# Working through a nanobody interface on an Lrp/AsnC family regulator

The target is an Lrp/AsnC family transcriptional regulator from Chloroflexota, and the sequence used may be just one domain of it. The site combines a helical surface of polar, charged and hydrophobic residues with a neighboring strand.

Target sequence: MTAVVRSPFDPPRESPVDEIDLGIIAQLQYDGRKPYTQIAEELGVTEATVRRRVNEMIRAGILQVVGIVEPFQLGIQAPAIIGVSVQPALLNQAAEQIAEFDEVSYLLMTSGGFDLLVEVMCRDMDDLARFISERLGQVPGVQRTETFLILHTYKLSYRWGAPQRMPSAGRPSE

The binder is a 114-residue nanobody (VHH), starting from: QVQLVESGGGLVQAGGSLRLSCAASGSISNVLQRGWYRQAPGKQRELVAAILSSGNIRYADSVKGRFTLSRDNAKNTVYLQMNSLKPEDTAVYYCNVLTNVLYWGQGTQVTVSS

Predicted structure:
Amino acid sequence: MTAVVRSPFDPPRESPVDEIDLGIIAQLQYDGRKPYTQIAEELGVTEATVRRRVNEMIRAGILQVVGIVEPFQLGIQAPAIIGVSVQPALLNQAAEQIAEFDEVSYLLMTSGGFDLLVEVMCRDMDDLARFISERLGQVPGVQRTETFLILHTYKLSYRWGAPQRMPSAGRPSE
Amino acid sequence: QVQLVESGGGLVQAGGSLRLSCAASGSISNVLQRGWYRQAPGKQRELVAAILSSGNIRYADSVKGRFTLSRDNAKNTVYLQMNSLKPEDTAVYYCNVLTNVLYWGQGTQVTVSS
């Protein structure tokens, strides 16, 4: 059997990203459609470098480049955030099972009154009720669910780190 | 807070009938779903019948045509009429009510002897 397991006593790993990667991330967090040629020009590197770094970051799970759509505009009439209380011994197992549900778009372990917050995109109230009663409520260890039906989206933005200004002074020789 | 009181379970011969009741008490508003589920030993709990906020009623394929879900809104009660019972219908039957919170009943045993 071959398994890769990090010991809890291993030293912390180096940062998985460098200055060029951070520059790419900042650009794409602001505009995910920004052409790689334009990113390369602004960072003083080649387009091939940008493309390779983006692909590496996506493969490593550091970066995800996606379109974000407003669910109500697509006929998603019952988007919700569900607070979930879970038996402590089963918390990680429950989270892993919940993460496999296609309806789930975001899943967080949090502090506070719930152990997990689950964001779901359900087409209508019937689908939401079925998901809660037949999928989520059947997960071993789930003790309580509380649903916060989303009535309106005021802001949907992941630009929390952008734009990042590059210094106008000399670029690295490489 | 919602409390659920189940009744009507028991022992019955194959081909017989039972009527389960699930009365909901307490503050009950904005109900998204009321239903019945069942769990046989060693199996996962499965849908039997549910009525959704739309008024649509869903049945498991295994019970369609034999079981009928109905409700009495004045009594905050849902009923499951179970006809033509088979030994494979033997299970603990749970009702639920989904508001913003999912509530389950304690379960009632249904045993169908051959």

Numbering runs sequentially along each chain, with no antibody scheme applied. All structures and binding outcomes here come from computer prediction, and none is measured.

On the target, the helical surface runs from Met125 to Gln138 and the strand from Arg144 to Thr147. The nanobody's CDR1, CDR2 and framework meet the helical part, while CDR3 reaches both. Each trial puts one mutation into the template, meaning the best design so far.

## Trial 1: N56F

Against the target, the N56F variant is predicted to perform far worse than the template. Asn56, in the binder's CDR2, hydrogen bonds to the target's Asp126. With phenylalanine there, the model cannot place the binder reliably, so there are no new contacts to inspect. A bulky, nonpolar ring is plausibly a poor neighbor for that carboxylate.

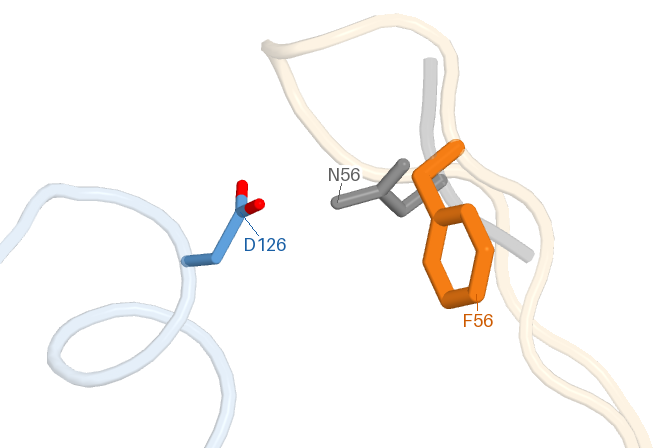
N56F beside the target's Asp126, with the old side chain in gray, the new one in orange and target residues in blue. Throughout, dashed lines are the polar contacts of just the one model drawn; the text follows the consensus of the predictions, so the two can differ.

## Trial 2: R58F

With R58F introduced, predicted affinity falls sharply. Arg58 in CDR2 forms a salt bridge with the target's Glu134 and lies against its Arg130, despite their like charges. Phenylalanine would remove that repulsion, but again no trustworthy complex emerges. My inference is that the salt bridge is worth more than the repulsion costs.

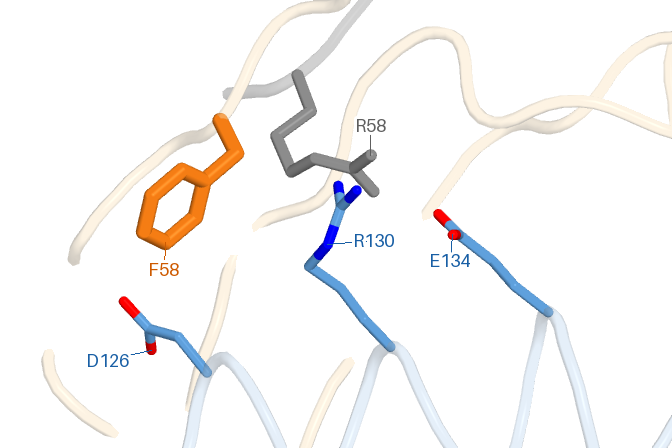
R58F with the target's Asp126, Arg130 and Glu134.

## Trial 3: N100T

For N100T, the computed verdict is an equivalent binder. Asn100 in CDR3 hydrogen bonds through its backbone to the target's Thr147, including a main-chain pairing, and threonine does the same. Bonds made by the backbone can survive a side-chain swap, which probably explains the tie. The template keeps asparagine.

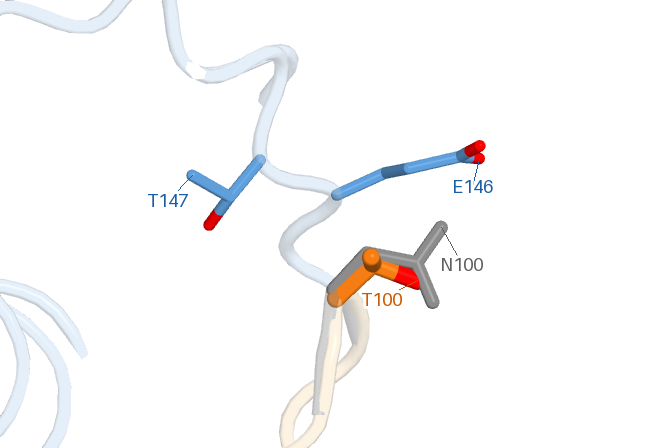
N100T with the target's Glu146 and Thr147.

## Trial 4: L52P

The L52P variant is modelled as performing on par with the template. Leu52 in CDR2 rests against the target's Asp126, and so does proline. Elsewhere, the binder's Tyr37 gains contact with the target's Ser133, and the binder's Arg45 bonds to the backbone of Gly137. These additions bring no clear benefit, and leucine stays.

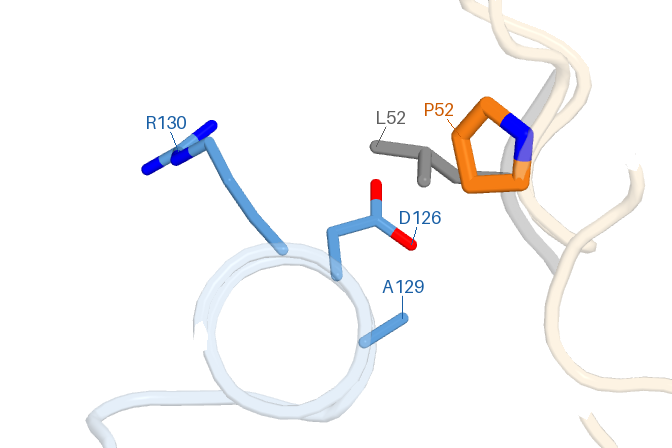
L52P with the target's Asp126, Ala129 and Arg130.

## Trial 5: N96M

Introducing N96M raises the predicted affinity. Position 96, at the base of CDR3, only grazes the target's Ser133 as either asparagine or methionine. The visible change is at the binder's framework Tyr37, which now sits against Ser133 and hydrogen bonds to its side chain and backbone. Methionine may help indirectly, by seating that ring better. N96M goes into the template.

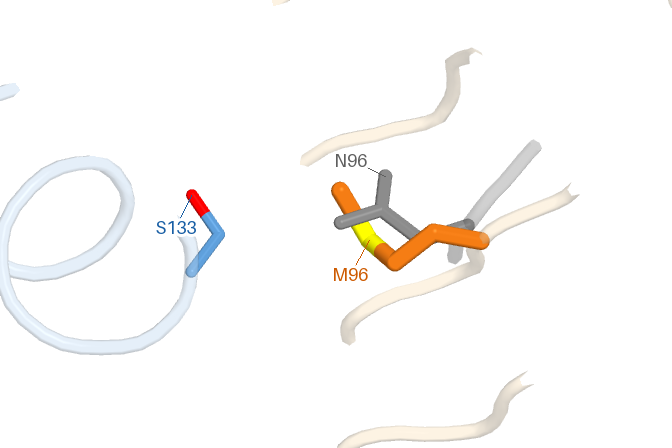
N96M beside the target's Ser133.

## Trial 6: S53R

The prediction for S53R is a binder equivalent to the template. Ser53 in CDR2 hydrogen bonds to the target's Asp126 in this model. Arginine could in principle make a salt bridge there, but it merely brushes Met125 and Asp126. Losing the serine's bond seems to cost little, and the template is unchanged.

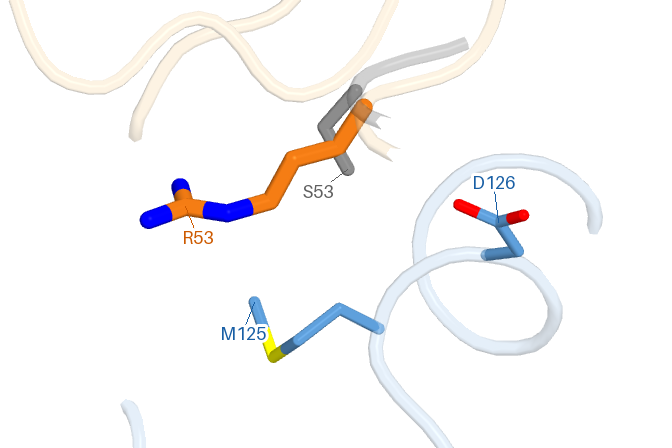
S53R with the target's Met125 and Asp126.

## Trial 7: S53K

S53K is expected to perform about as well as the template. Like arginine, lysine gives up the serine's hydrogen bond and makes only glancing contact with the target's Asp126. A positive charge near an acid does not guarantee an ion pair, since the side chain also has to point the right way. Serine stays.

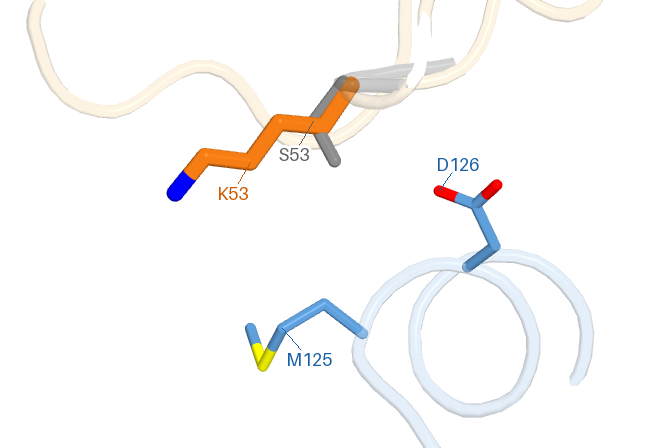
S53K with the target's Met125 and Asp126.

## Trial 8: L52Y

With L52Y, computed affinity rises. Leu52 in this template touches the target's Asp126 and Arg130. Tyrosine keeps those contacts, extends to Ala129 and hydrogen bonds to Glu134. Meanwhile the binder's Asn56 regains its bond to Asp126 as Ser53 loses its own.

The broad ring probably covers this face of the helix better than leucine does. I would trust that more than the Glu134 bond, which is absent from later models. L52Y joins N96M in the template.

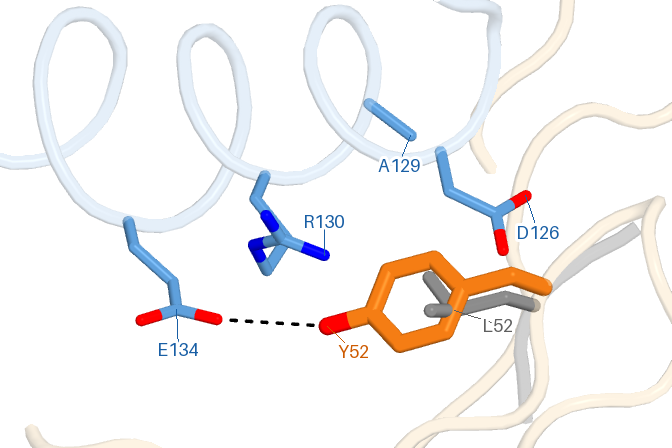
L52Y with the target's Asp126, Ala129, Arg130 and Glu134.

## Trial 9: S54N

The modelled verdict on S54N is an impaired binder. Ser54 in CDR2 hydrogen bonds to the target's Asp126. Asparagine also does, but the bond from the binder's Asn56 to that aspartate disappears. The larger side chain may disturb how the loop fits around the carboxylate. Serine is retained.

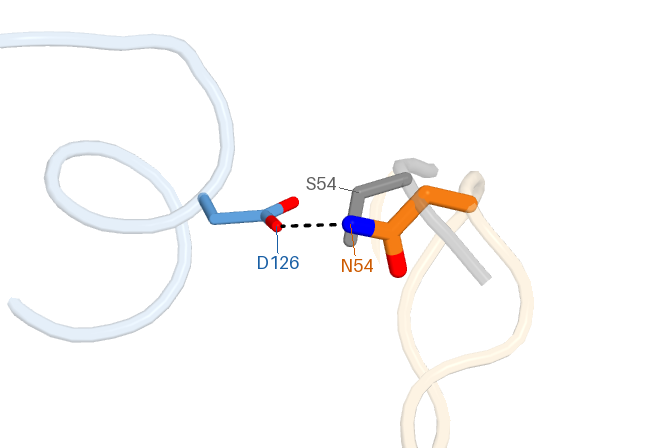
S54N beside the target's Asp126.

## Trial 10: L102Y

L102Y is predicted to perform much worse than the template. Leu102 in CDR3 pairs its backbone with that of the target's Thr145. Tyrosine loses this pairing, instead lying against Ile132 and bonding to its backbone.

The binder's Ser53 recovers its bond to Asp126, but the framework suffers. Tyr37 loses its packing with the target's Ser133 and its bond to the Glu134 backbone, and Arg45 loses its bond to Gln138. This suggests that the ring is too large and shifts the binder, so leucine stays.

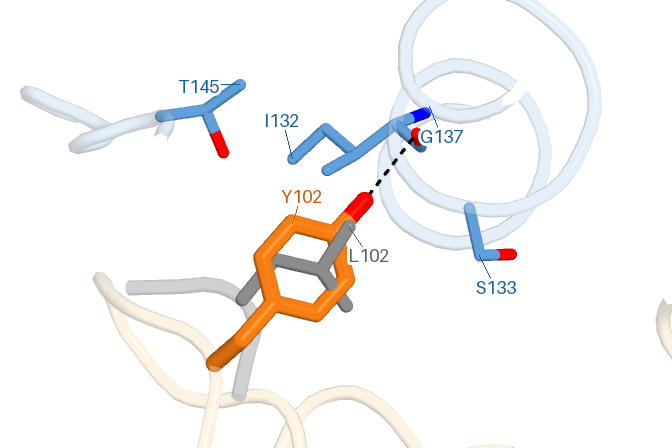
L102Y with the target's Ile132, Ser133, Gly137 and Thr145.

## Trial 11: L32R

With L32R in place, predicted affinity holds steady. Leu32 in CDR1 leans on the target's Met125, and arginine keeps the contact, presumably through the nonpolar stretch of its side chain. The binder's Leu47 also picks up contact with Glu134, without a noticeable payoff. The template keeps leucine.

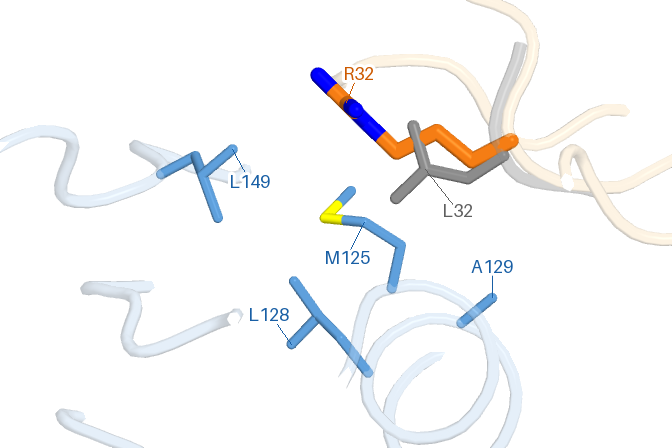
L32R with the target's Met125, Leu128, Ala129 and Leu149.

## Trial 12: N56T

N56T comes out as an equivalent binder in the prediction. Threonine drops the asparagine's hydrogen bond to the target's Asp126 and hardly reaches that residue. So this bond looks dispensable, and the trouble in trial 1 more likely comes from phenylalanine's bulk or nonpolar character. Its loss is also unlikely to explain trial 9 alone. Asn56 stays.

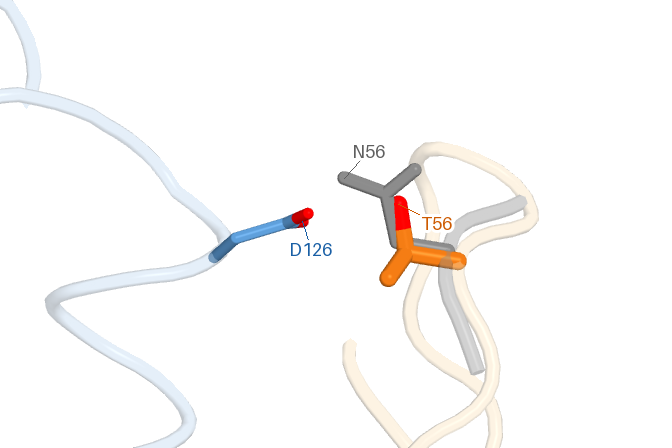
N56T beside the target's Asp126.

## Trial 13: S53G

The S53G variant is computed to perform on par with the template. By now Ser53 only skims the target's Met125 and Asp126, and glycine keeps a faint contact with Asp126. Since long basic side chains and no side chain at all give similar results, this position seems to contribute little. Serine remains.

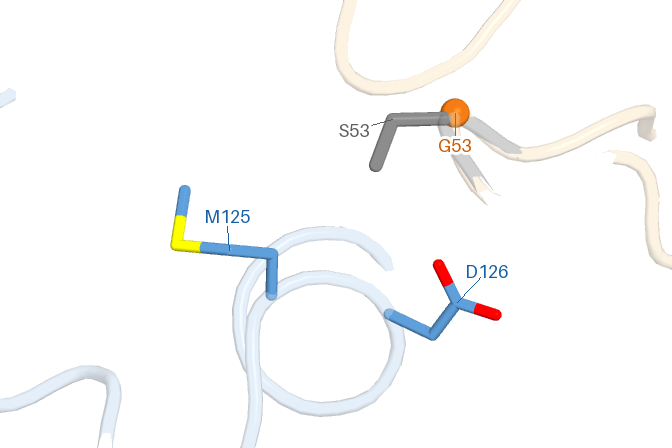
S53G with the target's Met125 and Asp126.

## Trial 14: Q33E

Q33E brings a rise in predicted affinity. Gln33 in CDR1 hydrogen bonds to the target's Ser133, and glutamate does too, so the contacts alone do not explain the gain. A carboxylate may accept the serine's hydrogen bond more strongly, or benefit from the target's nearby Arg130, although no salt bridge appears. The template now carries Q33E/L52Y/N96M.

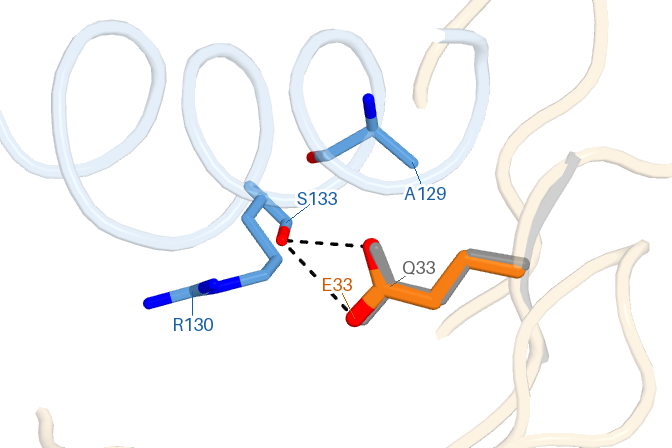
Q33E with the target's Ala129, Arg130 and Ser133.

## Trial 15: Y52K

For Y52K, the predicted verdict is a badly impaired binder. Tyr52 spans the target's Asp126, Ala129 and Arg130, whereas lysine contacts only Asp126, forming a salt bridge. The binder's Ser54 and Asn56 both lose hydrogen bonds to that aspartate, while Leu102 regains its backbone pairing with Thr145.

Lysine appears to compete with its own loop for Asp126, while giving up the ring's coverage and bringing positive charge near Arg130. Tyrosine stays.

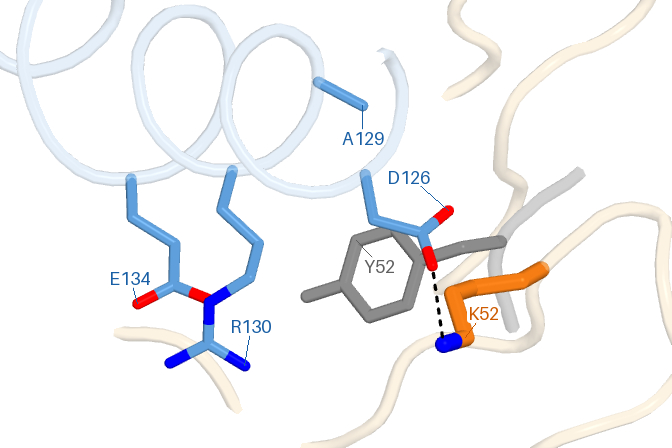
Y52K with the target's Asp126, Ala129, Arg130 and Glu134.

## Trial 16: E33P

The E33P variant is expected to perform far below the template. Glu33 hydrogen bonds to the target's Ser133, while proline cannot and only grazes Ala129. The binder's Leu32 also leaves Met125 and its Asn56 lets go of Asp126, though Val101 gains contact with Arg144. Beyond removing a bond, proline's rigid backbone may reshape CDR1. Glutamate is kept.

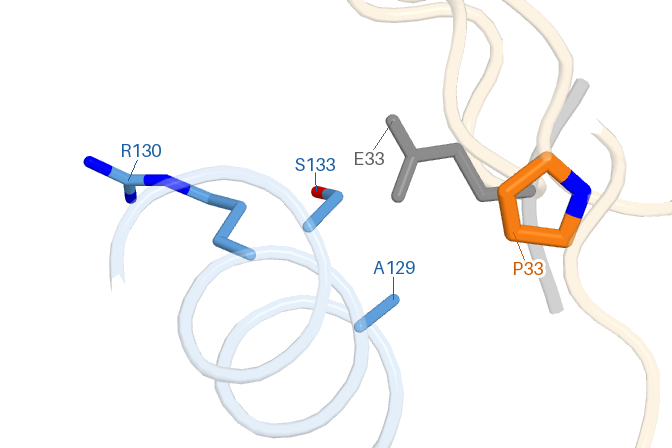
E33P with the target's Ala129, Arg130 and Ser133.

## Trial 17: L32Q

With L32Q introduced, modelled affinity stays about the same. Glutamine rests against the target's Met125 just as leucine does. Together with L32R, this suggests that the contact accepts side chains of quite different polarity. The template is unchanged.

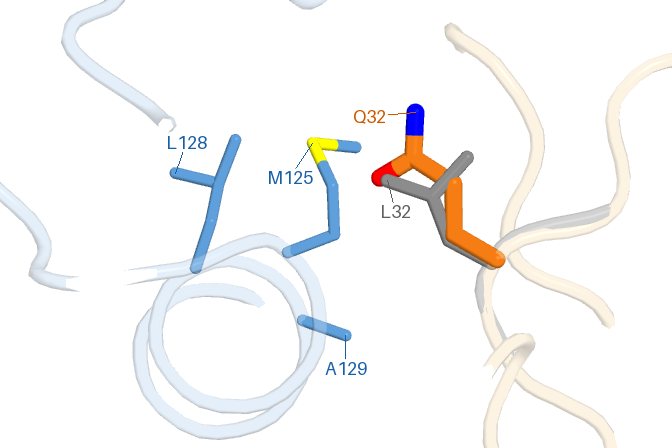
L32Q with the target's Met125, Leu128 and Ala129.

## What this target wants from a binder

The best design overall is Q33E/L52Y/N96M. It is predicted to bind far better than the starting nanobody, and its interface is modelled with confidence.

Final sequence: QVQLVESGGGLVQAGGSLRLSCAASGSISNVLERGWYRQAPGKQRELVAAIYSSGNIRYADSVKGRFTLSRDNAKNTVYLQMNSLKPEDTAVYYCMVLTNVLYWGQGTQVTVSS

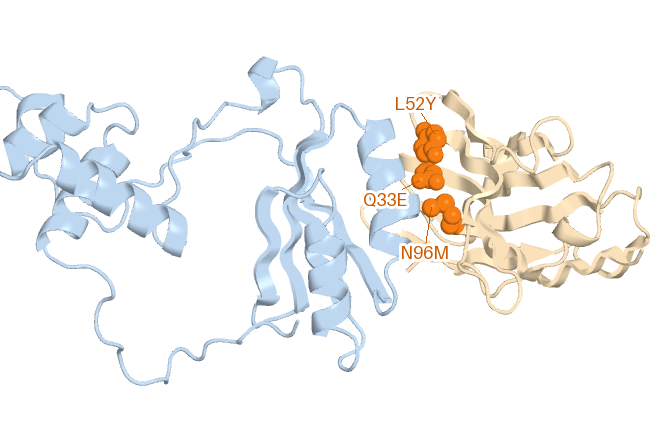
The whole final complex, with the target in pale blue, the binder in pale orange and the side chains that differ from the start as orange spheres.

Around the target's Asp126, Ala129 and Arg130, the predictions favor a broad tyrosine ring at binder position 52, a small serine at 54 and a modest polar side chain at 56. Arg58 is worth keeping, probably for its salt bridge with Glu134.

At the target's Ser133, they favor a hydrogen-bond acceptor at binder position 33, preferably glutamate, and methionine at 96, which seems to support Tyr37. The framework's Tyr37 and Arg45 cover the target from Ser133 to Gln138, though neither is tested by mutation.

In CDR3, Leu98 lies against the target's Ala129 and Ile132, Val101 meets Glu146, and position 100 holds Thr147 through its backbone, as either asparagine or threonine. Leucine is favored over tyrosine at 102. Binder positions 32 and 53 tolerate every substitution tried.

The predictions argue against phenylalanine at 56 or 58, tyrosine at 102, lysine at 52, proline at 33 and, less strongly, asparagine at 54. Judge a new contact by what it displaces, because even a salt bridge can come with weaker predicted binding when its neighbors lose their hold.